Researcher: The target is BtgA from Bacteroidales: MAITTISVDTETAAKLDRLAKANKVAKKEYISYALNYFEKYGINPVKHESPAQEMQTLIKRVNQIVAFIRKQEQEVLHPLCEATTVTNAKIENALPDLLTVKRFEGFMDALDESMKWQEQKWDEREKRLEIMYERLSKLFEILEQFEQ

The starting minibinder is: MERLRRLLREIIRLNNKLSRLIKEFYNADSLREAMRINDQIIETADENRFVWLEAIRVARRVLRRMRRRRGGS

Here is the predicted structure of the unmutated complex.
Amino acid sequence: MAITTISVDTETAAKLDRLAKANKVAKKEYISYALNYFEKYGINPVKHESPAQEMQTLIKRVNQIVAFIRKQEQEVLHPLCEATTVTNAKIENALPDLLTVKRFEGFMDALDESMKWQEQKWDEREKRLEIMYERLSKLFEILEQFEQ
Amino acid sequence: MERLRRLLREIIRLNNKLSRLIKEFYNADSLREAMRINDQIIETADENRFVWLEAIRVARRVLRRMRRRRGGS
Repeated sequence: MAITTISVDTETAAKLDRLAKANKVAKKEYISYALNYFEKYGINPVKHESPAQEMQTLIKRVNQIVAFIRKQEQEVLHPLCEATTVTNAKIENALPDLLTVKRFEGFMDALDESMKWQEQKWDEREKRLEIMYERLSKLFEILEQFEQ
Repeated sequence: MERLRRLLREIIRLNNKLSRLIKEFYNADSLREAMRINDQIIETADENRFVWLEAIRVARRVLRRMRRRRGGS
């Protein structure tokens, strides 16, 4: 019901006409779509800060994905923490009692077994993390190109 | 034996550090923080592996000495 008018120079009107035609909408509809877009995404065309805000939003989402992936890695991380705890307990229990060849040999076998188990779990984790970091690093490289 | 005990205590220290770093990695708030902590985990795990290898080497020398020990007749 209430309608207002605005005056624009000829060049601005021509730009609006071209944009509205290219998108097959009326000039007033194009203005409404553009204003809604700027408002919805917090874009300030006067300051040209929207590409940086969009990049920060994507970086935040990538960080949330990384947090989720780390929680999924719990299957790998729990055995590693358990292995270090068990290994330390074996060492602490053996340190005061390495007096006979038999006890010393038993400790060496237990230590070697713990070391091999830890190394296997570390290798599995490194392979999983290498793949994940490669994919995320490529995504960050692409995102940084948009910031330029 | 003294050197072996020092190496074994160093393994305990490094394992405790690894457990702490793993918990910090699980709780990191950003990719950059997680990557920084992971670099420390890798460095610490590599150091721990080298200490383990040296400890095994030293332990074998101690064991050989124990097996060659001569008792009185």

Modeller: All structures and binding effects here are computed predictions, not experimental measurements.

Researcher: The first round is Y26L. Binder Y26, in helix 1, rests against target K71, Q74 and L77. Does the swap do anything to binding at all?

Modeller: Yes, it strengthens predicted binding and becomes the running best. Leucine touches target E73, Q74 and L77, and its backbone hydrogen-bonds to target R70. A smaller hydrophobic side chain may fit more snugly.

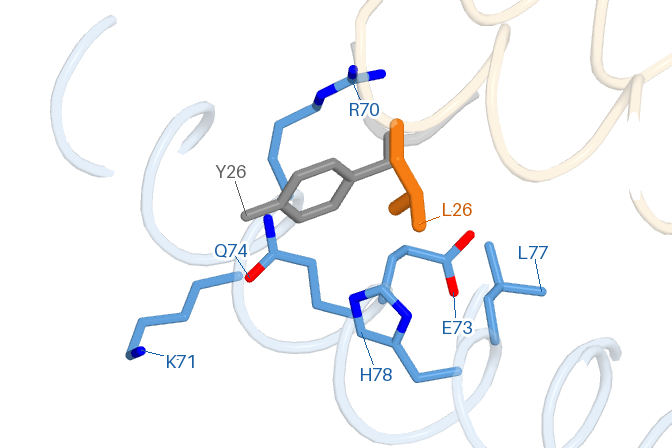
Y26L near target R70, E73, Q74 and L77, with the old side chain gray, the new orange and target residues blue. Here and below, any dashes link polar atoms that lie close in one sampled model; the text goes by what most predictions agree on, which may be fewer bonds.

Researcher: Binder L18 touches target W122, and binder R67 salt-bridges to target E105. Would L18F+R67N be a step backward?

Modeller: Yes, predicted binding worsens sharply. Phenylalanine still meets W122, but the salt bridge disappears. Crowding or the lost charge could be responsible.

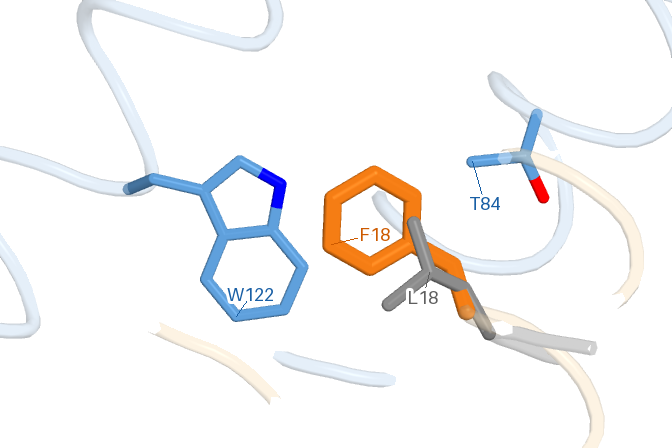
L18F beside target T84 and W122.

Researcher: Binder N16 hydrogen-bonds to target N88, while binder W52, in helix 2, covers target T87, L111, S114, M115 and Q118. Evaluate N16T+W52G: better, worse or equivalent?

Modeller: Equivalent, as modelled. Threonine keeps the hydrogen bond. Glycine only grazes M115, but binder I56 gains target L111 and D112, perhaps compensating.

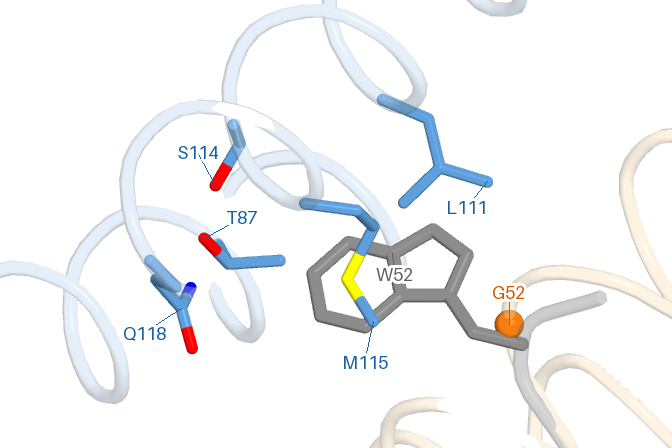
W52G near target L111, M115 and Q118.

Researcher: Binder N15 touches target T84 and hydrogen-bonds to N88; binder L53 touches target M115. Does N15V+L53M affect binding?

Modeller: Yes, it greatly weakens predicted binding. No reliable bound arrangement emerges, so contacts are unknown, though valine's side chain cannot form that hydrogen bond.

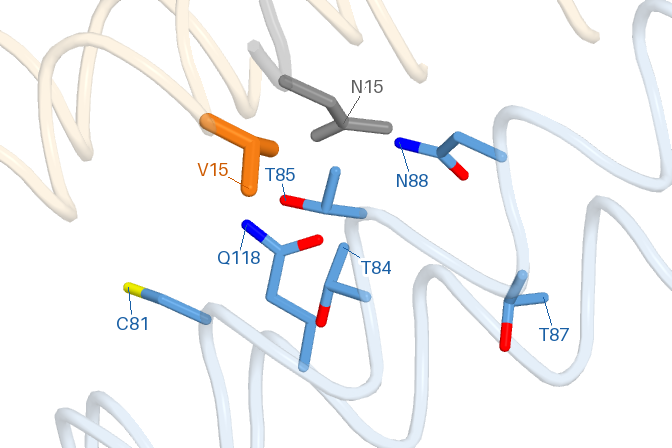
N15V near target T84 and N88.

Researcher: Binder I11 meets target I91, and binder L26 meets target E73, Q74 and L77. Would I11T+L26N be a step backward?

Modeller: Yes, computed binding worsens. Both new residues only skim the target, suggesting that polar side chains suit one or both sites poorly.

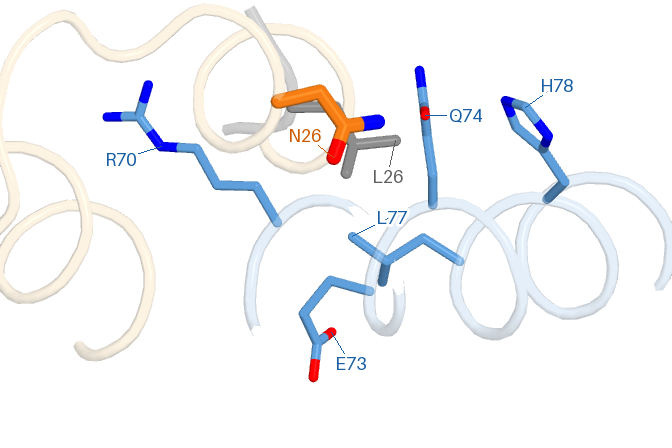
L26N near target E73, Q74 and L77.

Researcher: Binder L8 sits against target I91, L95 and F107, and binder A59 against target F104 and M108. Is L8E+A59K better, worse or equivalent?

Modeller: Far worse in the prediction, with no dependable placement of the binder. Either charge is probably costly among such hydrophobic neighbours.

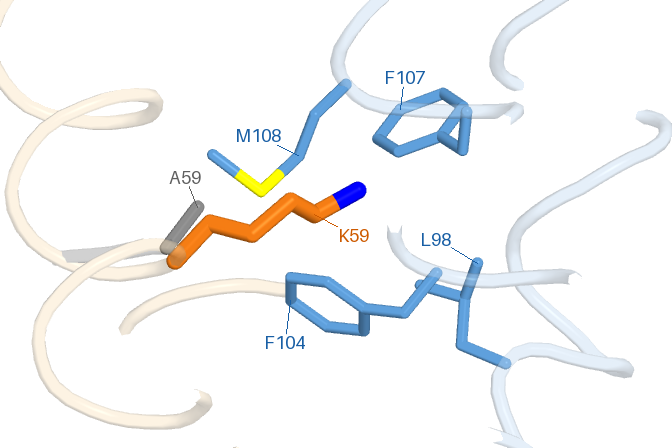
A59K laid onto the earlier design's pose, near target F104 and M108.

Researcher: Binder N15, again, hydrogen-bonds to target N88. Does N15D alone do anything?

Modeller: Yes, it severely weakens predicted binding and leaves the complex uncertain. Aspartate has nearly asparagine's shape, so the likely cause is its charge or the missing hydrogen-bond donor.

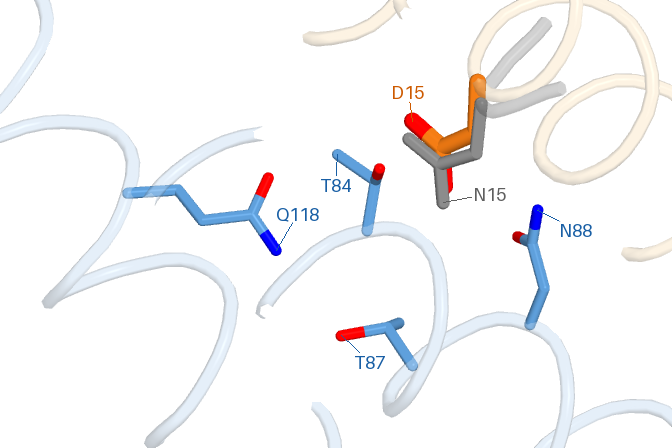
N15D near target T84, T87, N88 and Q118.

Researcher: In helix 2, binder L31 and A34 only brush target L136 and R70, respectively. Would L31M+A34S be a step backward?

Modeller: No, the prediction is more like standing still. Methionine stays loosely engaged. Serine hydrogen-bonds to target R70, but binder S19 loses its bond to target T84, possibly cancelling the gain.

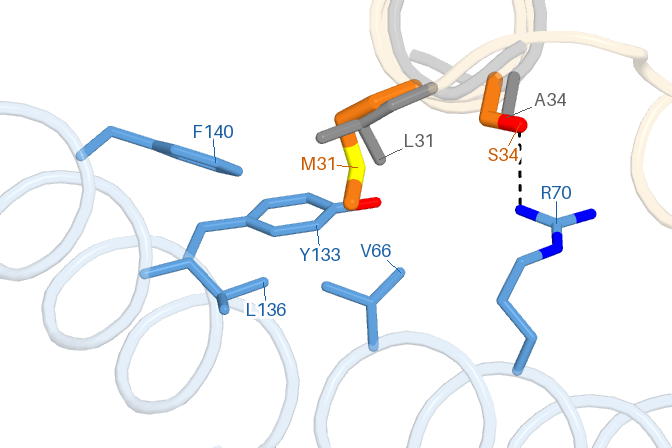
L31M+A34S near target V66, R70, Y133 and L136.

Researcher: Binder A28, in the loop, makes a backbone hydrogen bond to target R70. Evaluate A28G.

Modeller: Equivalent in predicted binding. Glycine keeps that bond, which presumably needs no side chain.

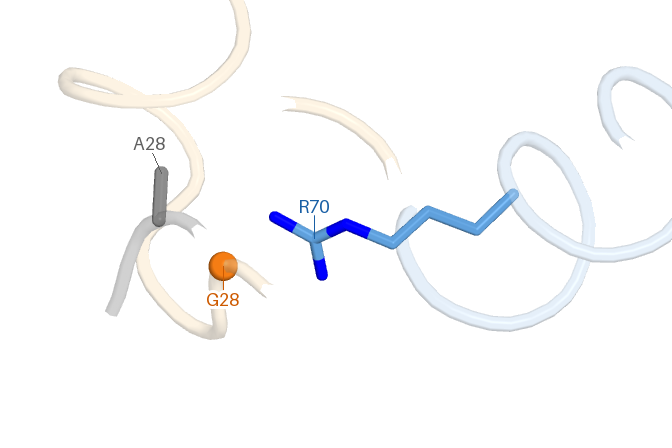
A28G beside target R70.

Researcher: Binder F25 lies against target E73 and L77, its backbone bonded to target R70; binder R49 salt-bridges to target E119. Does F25Y+R49K change binding?

Modeller: Yes, it strengthens predicted binding, and both swaps join the running best. Tyrosine keeps the packing and trades the backbone bond for hydrogen bonds to target E73 and Y133, while lysine retains the bridge. The hydroxyl may help, but neither swap is isolated.

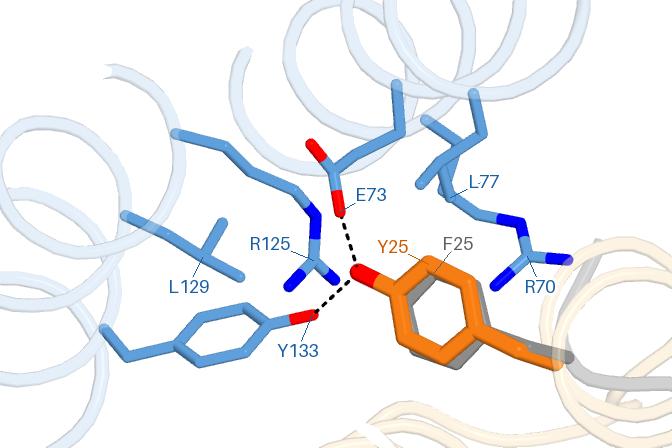
F25Y near target E73, L77 and Y133.

Researcher: Binder N16 bonds to target N88, and binder L31 now touches target L136 and F140. Would N16Q+L31F set the binder back?

Modeller: No, modelled binding stays about level. Phenylalanine adds target V66, Y133 and S137, while glutamine loses the hydrogen bond, so the effects may offset.

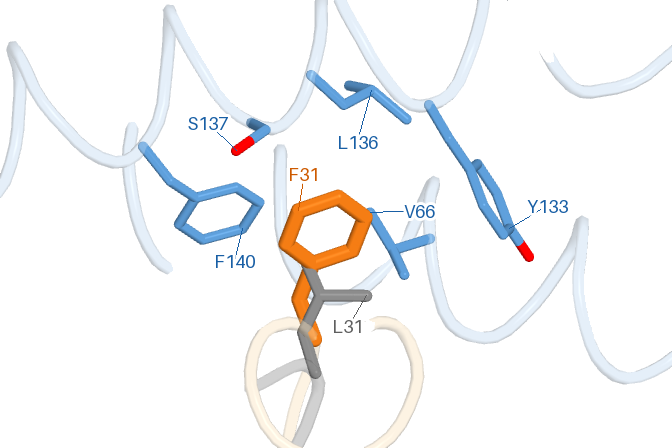
L31F near target V66, Y133, L136 and F140.

Researcher: In helix 1, binder L4 touches target F104, and binder I12 touches target N88 and I91. Evaluate L4F+I12M: better, worse or equivalent?

Modeller: A better predicted binder, and the new running best. Phenylalanine nestles among target L98, F104, F107 and M108, and methionine adds target E92. Filling that aromatic-rich patch plausibly helps, though the swaps come together.

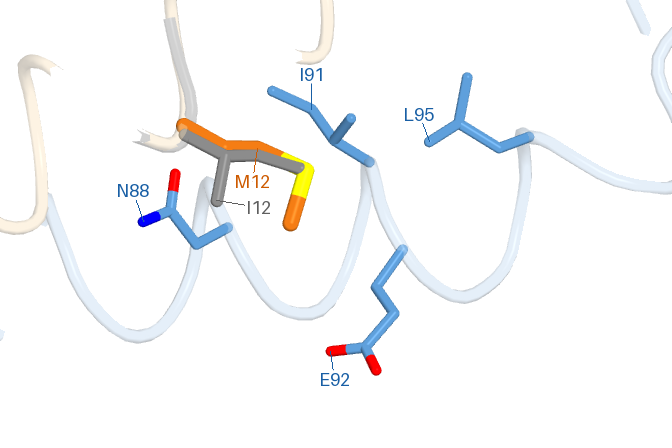
I12M near target N88, I91 and E92.

Researcher: Binder R5 touches target L95 and hydrogen-bonds to its backbone; binder K49 pairs with target E119. Does R5M+K49A do anything?

Modeller: Yes, it weakens computed binding. Methionine touches L95 without the bond, and alanine makes no lasting contact. Either lost polar interaction could matter.

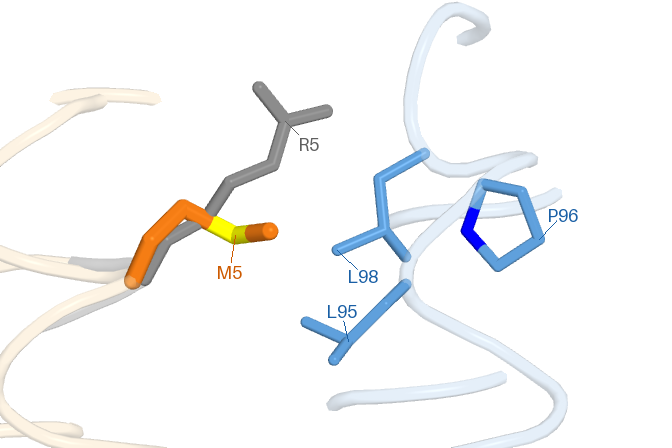
R5M near target L95, P96 and L98.

Researcher: Binder L26 leans on target E73, Q74 and L77, and binder K49 on target E119. Would L26A+K49R be a step backward?

Modeller: Yes, predicted binding worsens. Arginine preserves the salt bridge, but alanine offers only a backbone bond to target R70. Lost packing seems likely to contribute, though arginine may too.

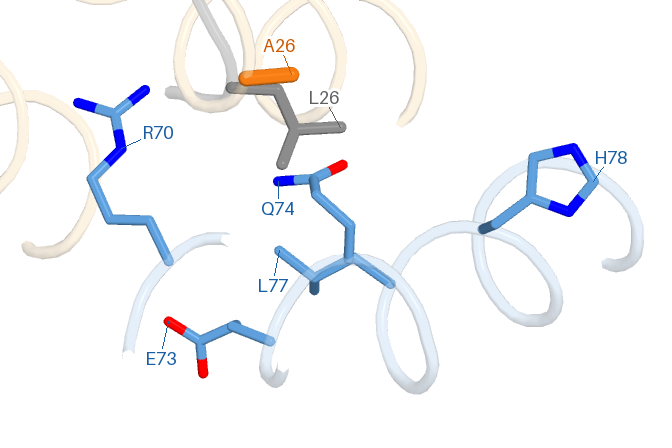
L26A near target R70, E73, Q74 and L77.

Researcher: Binder L18 and I22 both touch target W122, with I22 also reaching target L77 and C81. How does L18H+I22L rate?

Modeller: A worse binder, as modelled. Both positions keep their partners, so the contacts explain little, although binder L26 slips off target E73.

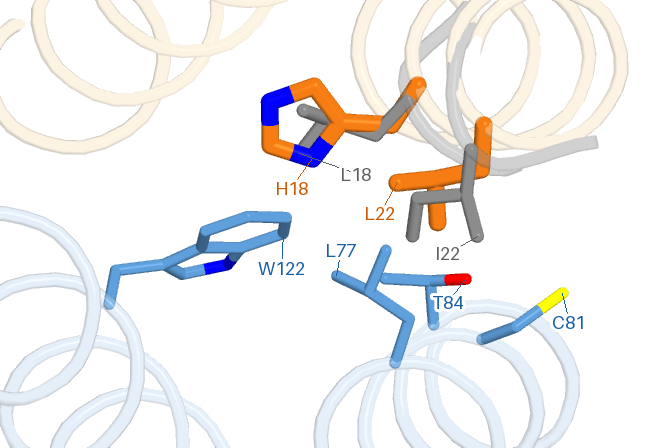
L18H+I22L near target L77, C81 and W122.

Researcher: In helix 2, binder A45 touches target W122, and binder A59 touches target F104 and M108. Does A45K+A59G affect binding at all?

Modeller: Yes, it strengthens predicted binding and becomes the running best. Lysine still meets W122, and glycine hardly reaches its neighbours. Binder W52 gains target T87, S114 and a hydrogen bond to target L111's backbone, so the helix may settle differently.

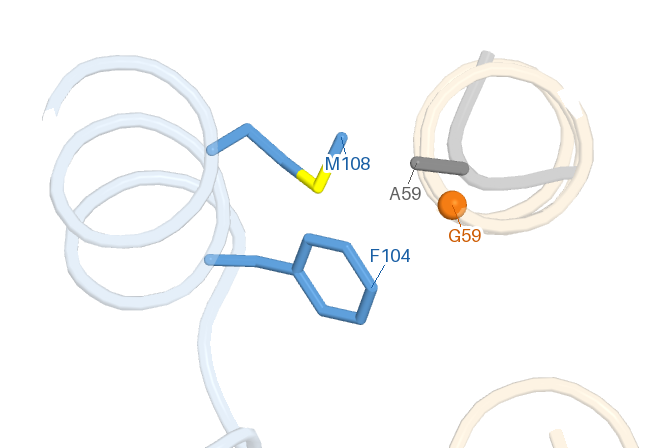
A59G beside target F104 and M108.

Researcher: Binder M12 contacts target N88, I91 and E92; binder S19 grazes target C81 and T84. Would M12I+S19G be a step backward?

Modeller: No, predicted binding holds about steady, as do the contacts. That suggests L4F mattered more than I12M earlier.

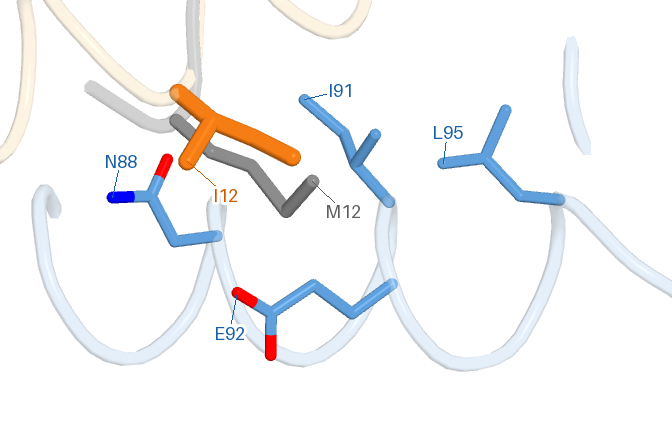
M12I near target N88, I91 and E92.

Researcher: Binder S19 still skims the target, and binder Y25 lies on target E73 and L77, hydrogen-bonding to the former. Evaluate S19E+Y25Q.

Modeller: Equivalent, by prediction. Glutamate touches target C81. Glutamine keeps the E73 bond and adds a backbone bond to target R70, perhaps making up for the missing ring.

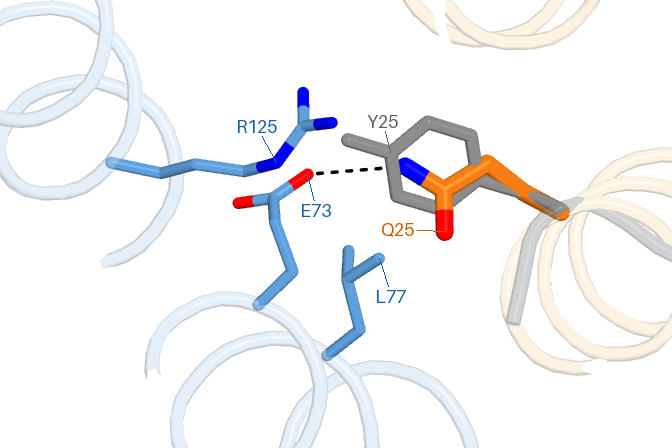
Y25Q near target E73, L77 and R125.

Researcher: Binder K23 touches target C81, and binder R67 salt-bridges to target E105. Does K23I+R67W do anything?

Modeller: Not really, it's predicted to be neutral. Isoleucine loses steady contact, and tryptophan rests on target V101. That packing may replace the lost bridge.

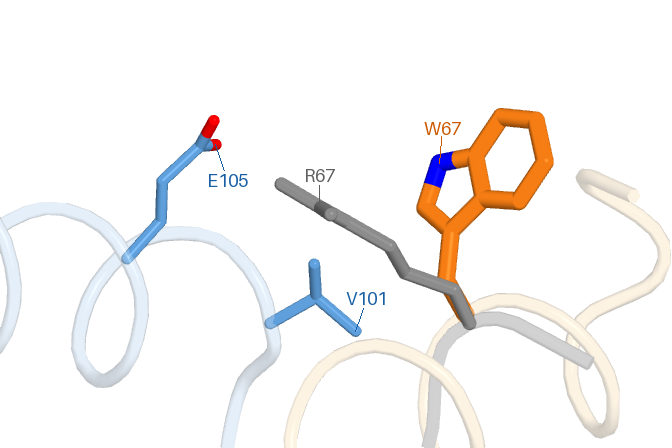
R67W near target V101 and E105.

Researcher: Which design comes out best overall?

Modeller: The one carrying L4F+I12M+F25Y+Y26L+A45K+R49K+A59G. It is predicted to bind far better than the start, with a confidently modelled interface: MERFRRLLREIMRLNNKLSRLIKEYLNADSLREAMRINDQIIETKDENKFVWLEAIRVGRRVLRRMRRRRGGS

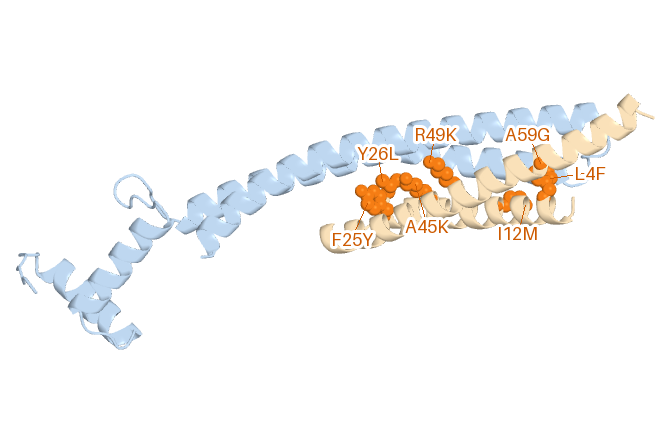
The final complex, with the target pale blue, the binder pale orange and changed side chains as orange spheres.

Researcher: What does this target want from a binder?

Modeller: Along helix 1, the predictions favor an aromatic at binder position 4 against target F104 and F107, hydrophobic residues at 8 and 11 by target I91, and asparagine at 15 for target N88. They favor keeping binder L18 and I22 near target W122 and L77, a hydrogen-bond partner for target E73 at 25, and leucine at 26.

Along helix 2, they favor a positive charge at 49 facing target E119, and lysine at 45 together with glycine at 59. Binder W52 makes broad contact yet appears replaceable, and positions 12, 16, 19, 28 and 31 tolerate the swaps tried.

The clearest thing to avoid is aspartate at 15. Paired swaps also argue, less certainly, against valine there, charges at 8 or 59, rings at 18, and small or polar residues at 11 or 26.